Client: The target is holo-[acyl-carrier-protein] synthase from Bacillota, with this sequence: MIIGVGCDIVEISRISLEIGERILTDLEKKLCEDFNENRKLEFIAGRFCAKEAIVKALNKKVLLSDIEVLYKDDKPYCKFEDYKISVSISHEKNYAIAFAICEKDI

The starting minibinder is: HLSASRAAPSGNLPPSVRRQVERMLSQPLTADELERVTRQYVAQAEDHLARARRRGDPELERLMAGVRGGSFEVYERLLREMQ

The two are predicted to dock like this:
């Protein structure tokens, strides 16, 4: 059953490496460790945007650093507690846009 | 055999967004789920569009208008660009 959806957008130029240190998990940091700075900022922007959308879809207080977004079958993948979370992330020039769907199994 | 009646959507959820949601879930939306998704998506997308207009940023406004209208390309391109 869908318990919520979330949508968020972030301007990539407002993203810093410090934000990445605060919100990324160790596995997410490993995914981008070899990126140059511009690509790393785009990655951080996508994760920030996706995690904000996930928080809206969960409709509860969750730290962004407690949410982990990896890849499965070349798609963003997120598992958090007993929720099934589907995520779509887009980059368009200076912006990242994310959409999240939160389901809870019975 | 019970047949689940799927009420016609009463909201403004773009068909492309509905198709994407059903594809992500691998199942059709129930009437209650469709209403919830429609209300939450539209409210959030319109809030972002209003913020874009207040900033006076025409590129952001075009992006958020596309999100509100259900531009499928916006949601799908990221998967390719992140690889």
């Amino acid at each position: 059953m869908i318990i919520g959806v979330g949508c968020d957008i972030v301007e990539i130029s407002r993203i810093s490496l410090e934000i990445g240190e605060r919100i990324l998990t160790d596995l997410e940091k490993k995914l981008c460790e070899d990126f140059n700075e511009n690509r790393k900022l785009e990655f951080i922007a996508g994760r920030f945007c996706a995690k904000e959308a996930i928080v809206k879809a969960l409709n509860k207080k969750v730290l962004l650093s407690d949410i982990e977004v990896l890849y499965k079958d070349d798609k963003p993948y997120c598992k958090f507690e007993d929720y099934k979370i589907s995520v779509s992330i887009s980059h368009e020039k200076n912006y990242a846009i994310a959409f999240a769907i939160c389901e809870k199994d019975i | 055999h019970l047949s689940a009646s799927r009420a016609a959507p009463s909201g403004n959820l773009p068909p492309s967004v509905r198709r994407q949601v059903e594809r992500m879930l691998s199942q059709p939306l129930t009437a209650d789920e469709l209403e919830r998704v429609t209300r939450q998506y539209v409210a959030q997308a319109e809030d972002h569009l209003a913020r874009a207009r207040r900033r006076g940023d025409p590129e952001l406004e075009r992006l958020m208008a596309g999100v509100r209208g259900g531009s499928f390309e916006v949601y799908e391109r990221l998967l390719r660009e992140m690889q």

Consultant: All structures and effects here are computed, not measured, with each outcome drawn from a comparison of predicted interfaces.

Client: What does the first trial, Gln44Asn in the binder's second helix, do?

Consultant: It ranks worse, so the starting design remains the running best. Gln44 hydrogen-bonds to the backbone of target Val5 and Cys7 and rests against Gly6. With asparagine, the binder cannot be placed reliably. The amide is the same but one carbon closer to the helix, so it probably falls short of that strand.

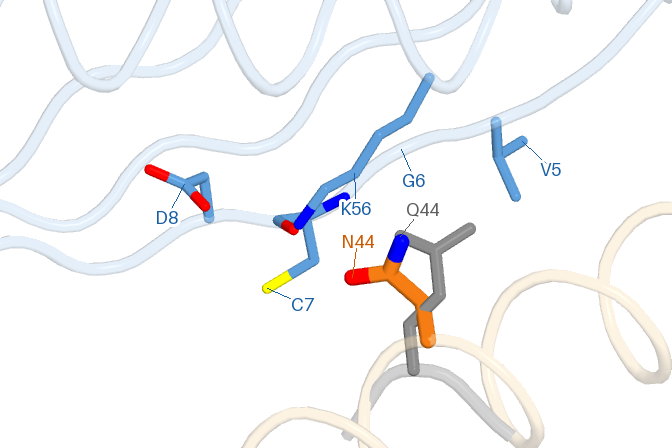
Gln44Asn near target Val5, Gly6 and Cys7, with the old side chain gray, the new one orange and target residues blue. In every panel, a dashed line is a polar contact in that particular model; the text follows the consensus of the predictions, so the two can differ.

Client: What about Gln20Ile, Met24Gln and Tyr41Phe together?

Consultant: The ranking hardly moves, and none is kept. In the binder's first helix, Ile20 gives up a hydrogen bond to target Ser88, while Gln24 trades methionine's contact with Ser86 and Val87 for a backbone hydrogen bond with Lys84. In the second helix, Phe41 meets target Phe99 as tyrosine does. Gains and losses may cancel.

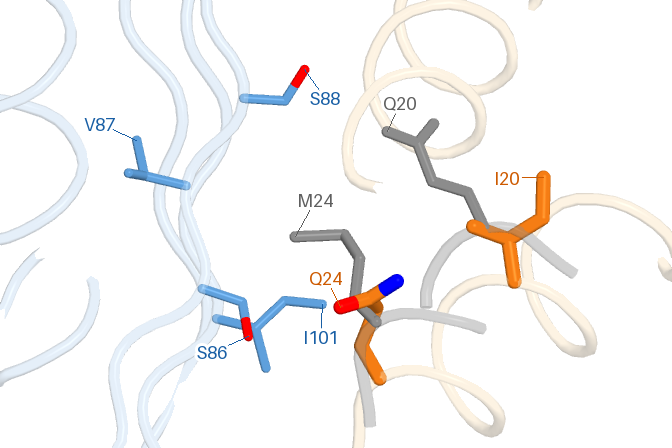
Met24Gln and Gln20Ile beside target Ser86, Val87, Ser88 and Ile101.

Client: And Val67Leu, in the third helix?

Consultant: It is level by the score and is not adopted. Valine has no consistent partner, and the longer leucine only grazes target Cys7 and Ile97, apparently too lightly to matter.

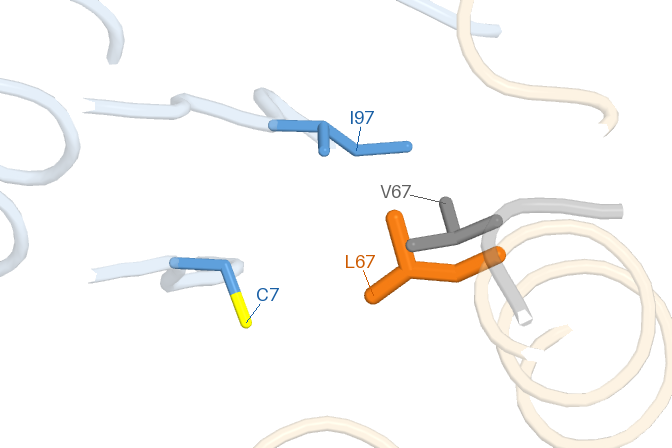
Val67Leu with target Cys7 and Ile97.

Client: How does Met24Gln fare with Glu46Asp?

Consultant: The pair is expected to help and becomes the running best. Gln24 still lies against target Ser86 and Ile101 and adds a hydrogen bond to Ser86, which methionine cannot readily offer. Binder position 46, in the second helix, makes no lasting contact either way. Gln24 is the likelier contributor, though this trial does not separate them.

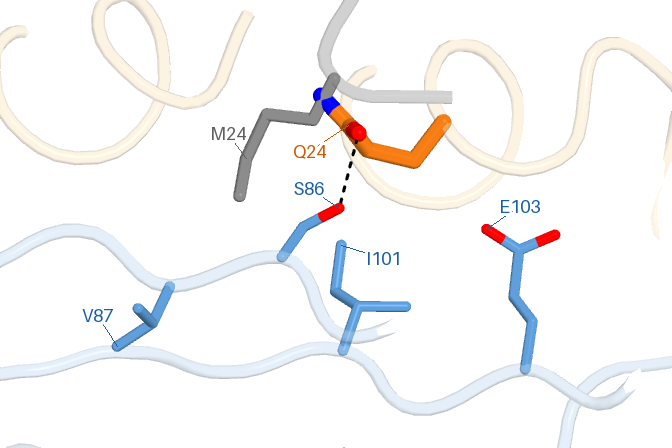
Met24Gln among target Ser86, Val87, Ile101 and Glu103.

Client: What happens with Glu59Thr and Met82Thr in the third helix?

Consultant: They rank far worse and are dropped, with no dependable docking predicted. Glu59 sits near the like-charged target Glu92, so replacing it looks harmless. Met82, however, spreads across target Ser86 to Ser88 and Phe99 to Ile101 in the running best. A short, polar threonine probably cannot cover that surface, although either mutation could be responsible.

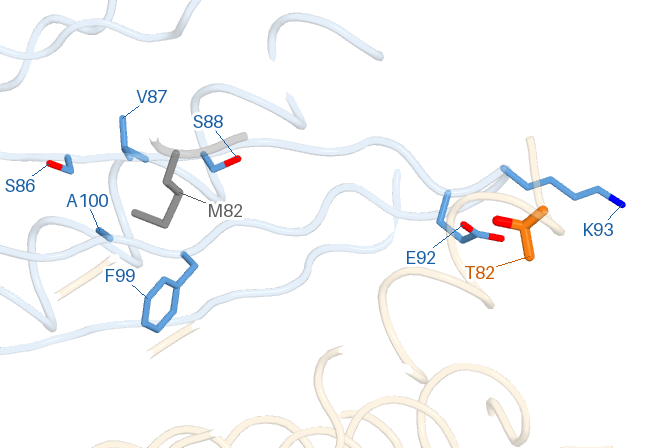
Met82Thr, laid onto the earlier design's pose, near target Ser86 to Ser88, Phe99 and Ala100.

Client: What does Gln20Ile do by itself?

Consultant: It is superior by the score and joins the running best. Both side chains merely brush target Ile101, so their own contacts do not explain the gain. Binder Val21 now touches target Phe99, which may reflect the first helix settling differently.

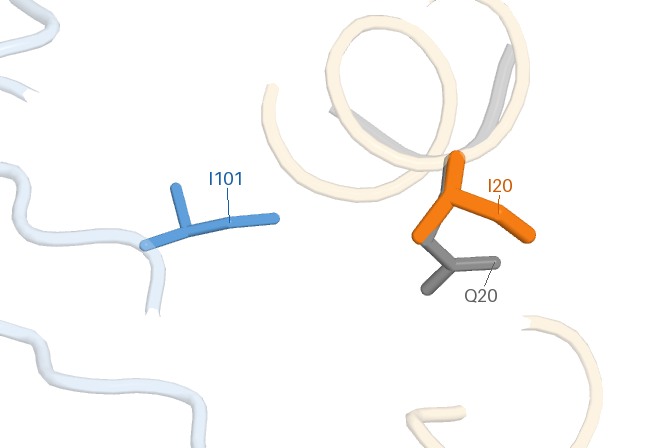
Gln20Ile near target Ile101.

Client: How about Leu29Phe, Tyr41Phe and Ser71Ile?

Consultant: This set ranks far better, and all three carry forward. Phe29, in the loop after the first helix, keeps leucine's contact with target Ile2 and adds Ile101. Phe41 extends from target Phe99 to Val5, Gly6 and Ile101, a nonpolar patch that plausibly suits a ring without a hydroxyl. Ile71, in the third helix, newly skims Phe99. The binder also shifts, letting its Ser16 hydrogen-bond to target Ser90 and Glu92 while Gln24 loses its bond to Ser86. No single mutation can take the credit.

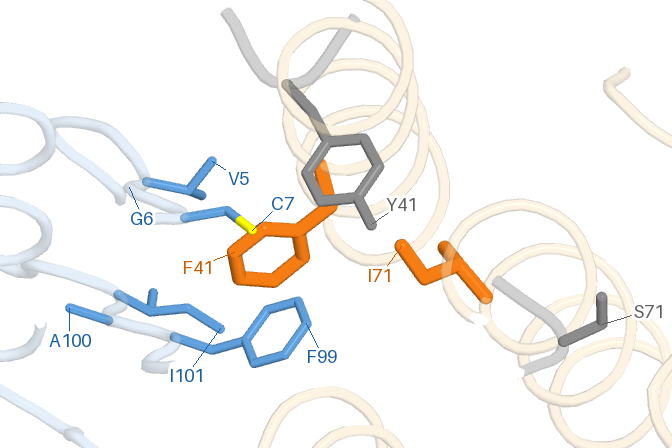
Tyr41Phe and Ser71Ile around target Val5, Gly6, Phe99 and Ile101.

Client: What comes of Phe41Leu, Gln44Tyr and Arg55Gln, all in the second helix?

Consultant: They are expected to hurt, so the running best stands. Leu41 loses target Gly6 and Ile101. Tyr44 touches more of the target, including Lys56, but drops the hydrogen bond to the Cys7 backbone, as does binder His48. Gln55 forfeits a salt bridge with target Glu11. Thinner packing and lost backbone bonds are both plausible causes.

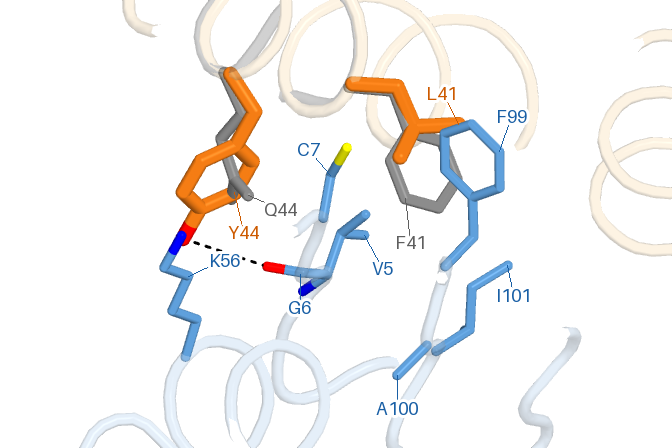
Gln44Tyr and Phe41Leu with target Val5 to Cys7, Lys56, Phe99 and Ile101.

Client: And Gln24Leu, Arg55Ile and Asp57Val?

Consultant: That variant is inferior by the score and is set aside. Gln24 now hydrogen-bonds to target Ser88; leucine loses that bond and the contact with Ile101. Ile55 cannot pair with target Glu11, and Val57, in the following loop, loses a hydrogen bond to target Tyr95. Some like-charge repulsion goes too, but seemingly not enough to repay the missing polar links.

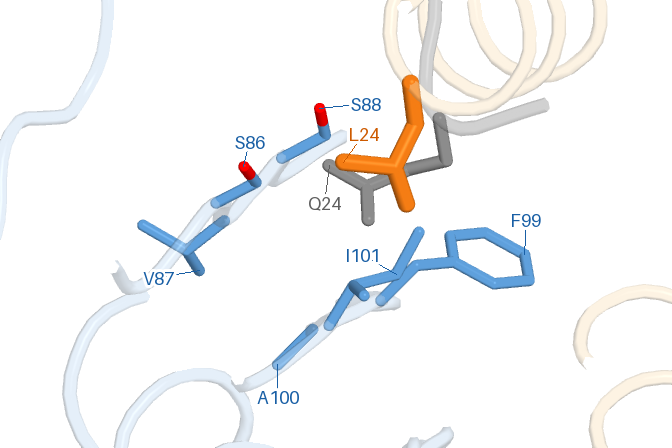
Gln24Leu beside target Ser86, Ser88, Phe99 and Ile101.

Client: What is the effect of Arg36Ala?

Consultant: Essentially none, and Arg36 stays. This second-helix arginine only brushes target Ile2 and alanine has no regular contact, so the position appears peripheral.

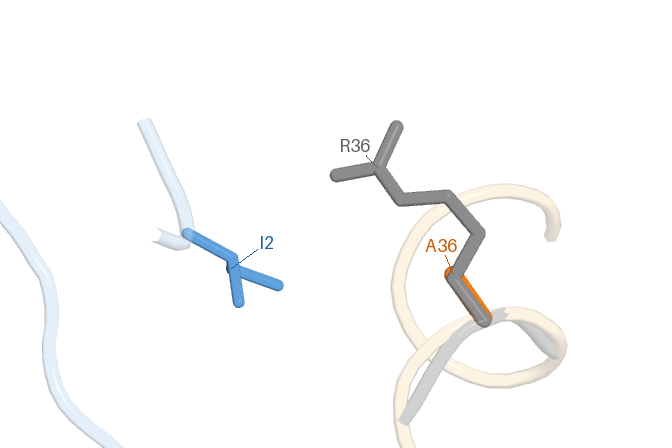
Arg36Ala near target Ile2.

Client: Where do Gln24Ile and Val37Phe land?

Consultant: They rank far worse, and neither is retained. Ile24 keeps target Phe99 and Ile101 but leaves Ser86 and Ser88. Phe37, in the second helix, keeps target Ile2 and Val5 yet loses Ile101 despite its size. Binder Gln27 and Glu33 also lose contacts, so the ring may crowd the interface, or the missing hydrogen bond at position 24 may matter.

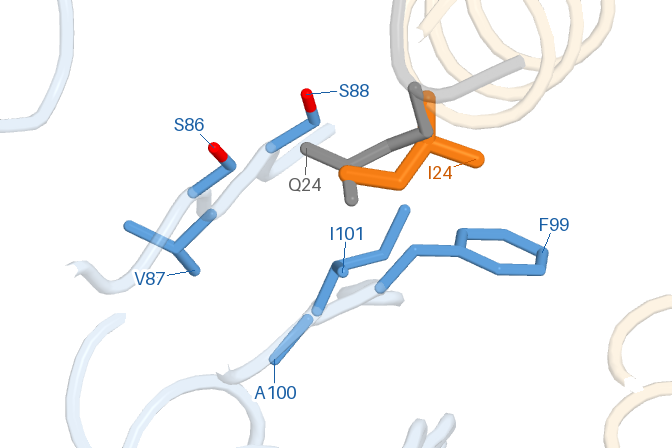
Gln24Ile with target Ser86, Ser88, Phe99 and Ile101.

Client: What about Phe41Asn alone?

Consultant: It is expected to hurt greatly and is discarded. Of the ring's target partners, Val5, Gly6, Phe99 and Ile101, asparagine keeps only Phe99. This lone mutation shows that the position matters, most likely because a small polar amide leaves the hydrophobic patch poorly covered.

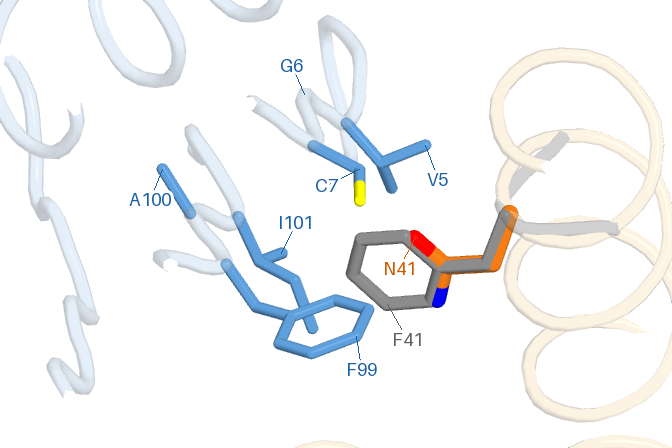
Phe41Asn facing target Val5, Gly6, Phe99 and Ile101.

Client: How do Gln27Leu, Arg51Lys and Arg55Ser compare?

Consultant: They roughly tie with the running best, which is unchanged. Leu27, in the first loop after helix one, swaps a hydrogen bond to target Ser86 for light contact with Ser86 and Ile101. Position 51, in the second helix, stays unengaged. Ser55 loses the salt bridge to target Glu11 but also escapes the like-charged Arg14, which may make that bridge dispensable.

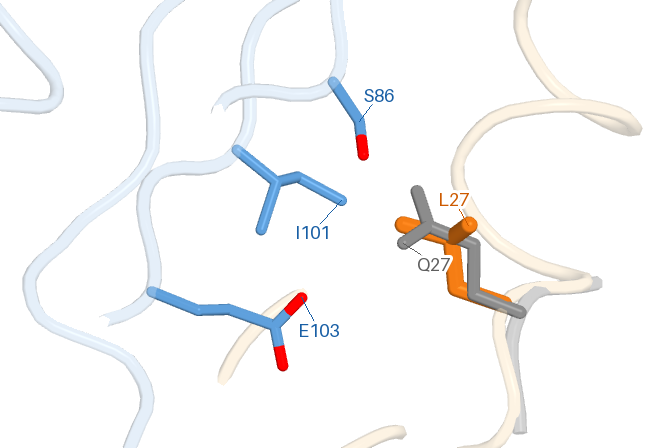
Gln27Leu near target Ser86, Ile101 and Glu103.

Client: And Arg23Asp with Arg36Leu?

Consultant: The score shows no real difference, so they are not carried forward. Asp23 removes a first-helix positive charge near target Lys75 and just reaches Ser88, while Leu36 sits more fully against target Ile2. Both look chemically sensible, but the contacts do not reveal why no benefit follows.

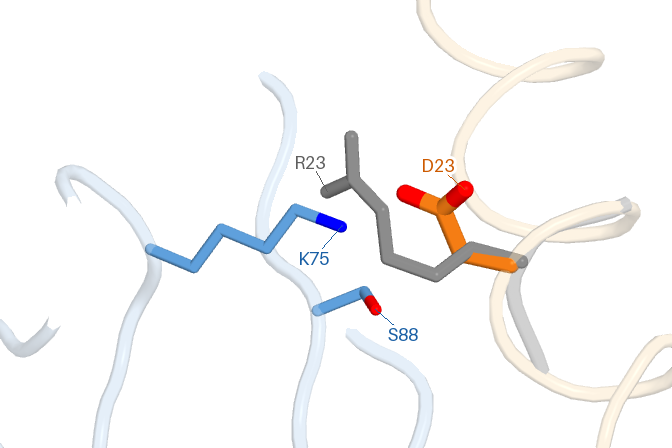
Arg23Asp with target Lys75 and Ser88.

Client: What if Phe41Asn comes with Asp57Tyr and Met64Ile?

Consultant: The result is far inferior by the score and is rejected. No trustworthy binding arrangement is predicted, so new contacts cannot be read. The mutations replace the binder's central ring, its hydrogen-bond partner for target Tyr95, and a third-helix methionine touching target Ile9. Phe41Asn is very costly alone, and nothing suggests the others compensate.

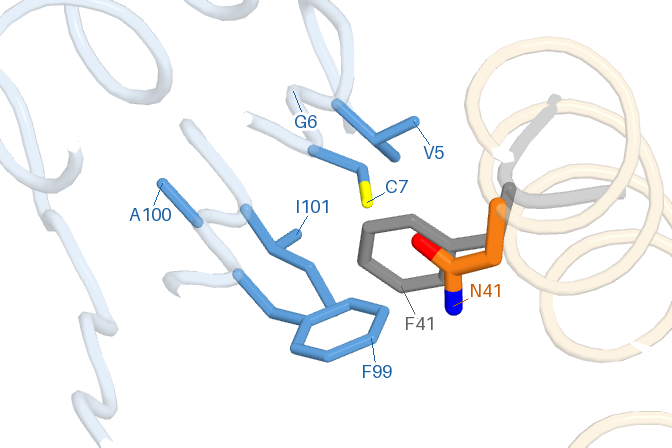
Phe41Asn, laid onto the earlier design's pose, by target Val5, Gly6, Phe99 and Ile101.

Client: How does the binder take Gln24Asp, Phe41Trp and His48Trp?

Consultant: It ranks far worse, leaving the running best in place. Asp24 keeps the hydrogen bond to target Ser88 but loses glutamine's packing. Trp41 retains most of the hydrophobic patch and bonds to the target's Gly6 backbone. Trp48, further along the second helix, still meets target Ile9 but loses the bond to the Cys7 backbone. Short reach at 24 and extra bulk at 41 or 48 could each contribute.

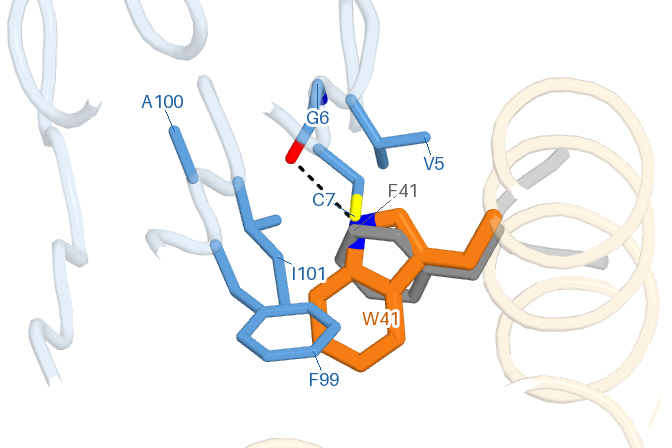
Phe41Trp among target Val5, Gly6, Phe99 and Ile101.

Client: What does Ile20Leu do?

Consultant: It is expected to hurt, so Ile20 stays. Both isomers lie against target Ser88, Ile89, Ser90 and Phe99, so the contacts leave the drop unexplained. Isoleucine's branch near the backbone may simply fit more closely.

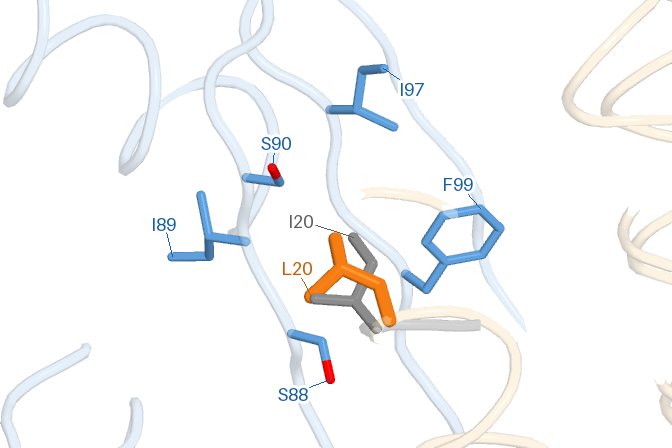
Ile20Leu against target Ser88, Ile89, Ser90 and Phe99.

Client: And Gln24Glu?

Consultant: It ranks about the same and is not taken up. Glutamate hydrogen-bonds to target Ser86 and Ser88 but leaves Phe99 and Ile101, and binder Arg55 loses its salt bridge. A polar side chain of this length seems acceptable with or without charge.

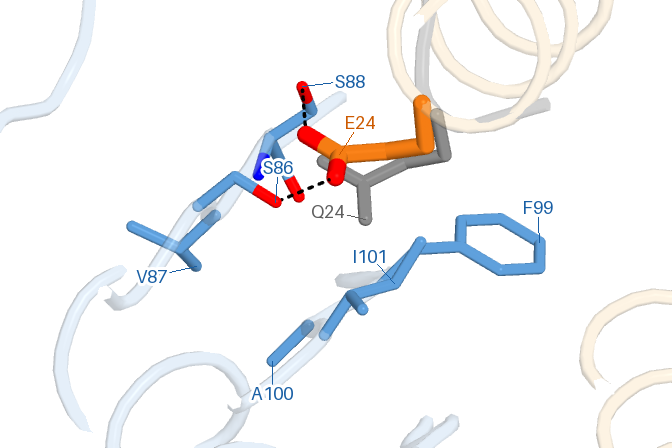
Gln24Glu with target Ser86 to Ser88, Phe99 and Ile101.

Client: Which design is best overall?

Consultant: The one carrying Gln20Ile, Met24Gln, Leu29Phe, Tyr41Phe, Glu46Asp and Ser71Ile. It ranks far better than the start, and its interface is confidently predicted: HLSASRAAPSGNLPPSVRRIVERQLSQPFTADELERVTRQFVAQADDHLARARRRGDPELERLMAGVRGGIFEVYERLLREMQ

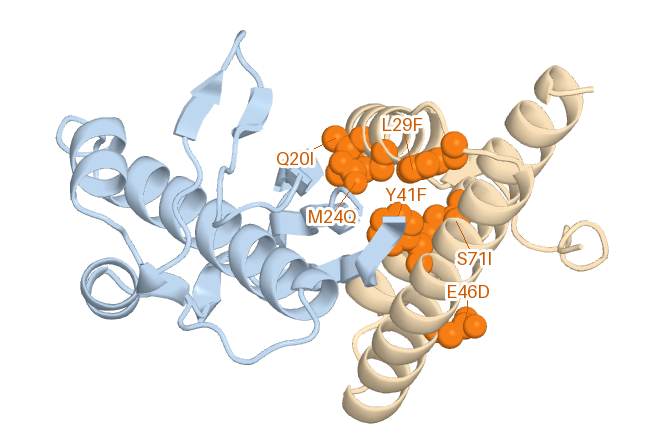
The final complex, with the target pale blue, the binder pale orange and side chains that differ from the start as orange spheres.

Client: What does this target want from a binder?

Consultant: The predictions favor hydrophobic cover over the target's strands at Ile2, Val5, Gly6, Phe99 and Ile101. Binder Phe41 is central, flanked by Phe29 and Val37, while isoleucine is preferred to leucine at binder position 20, over target Ser88 to Ser90. Binder Leu60, Leu63 and Met64 extend the cover to target Ile9.

Around that core, they favor polar groups with enough reach: binder Gln44, alongside Gln40 and His48, for the target backbone at Val5 and Cys7, and glutamine or glutamate at binder position 24 for the target's serines. Binder positions 23, 27, 36, 51 and 55 appear tolerant.

The clearest things to avoid are a small polar residue at binder position 41 and a shortened side chain at 44. Hydrophobic or shorter replacements for Gln24, and bulkier rings at 37, 41 or 48, also look unfavorable, though that evidence comes only from combined mutations.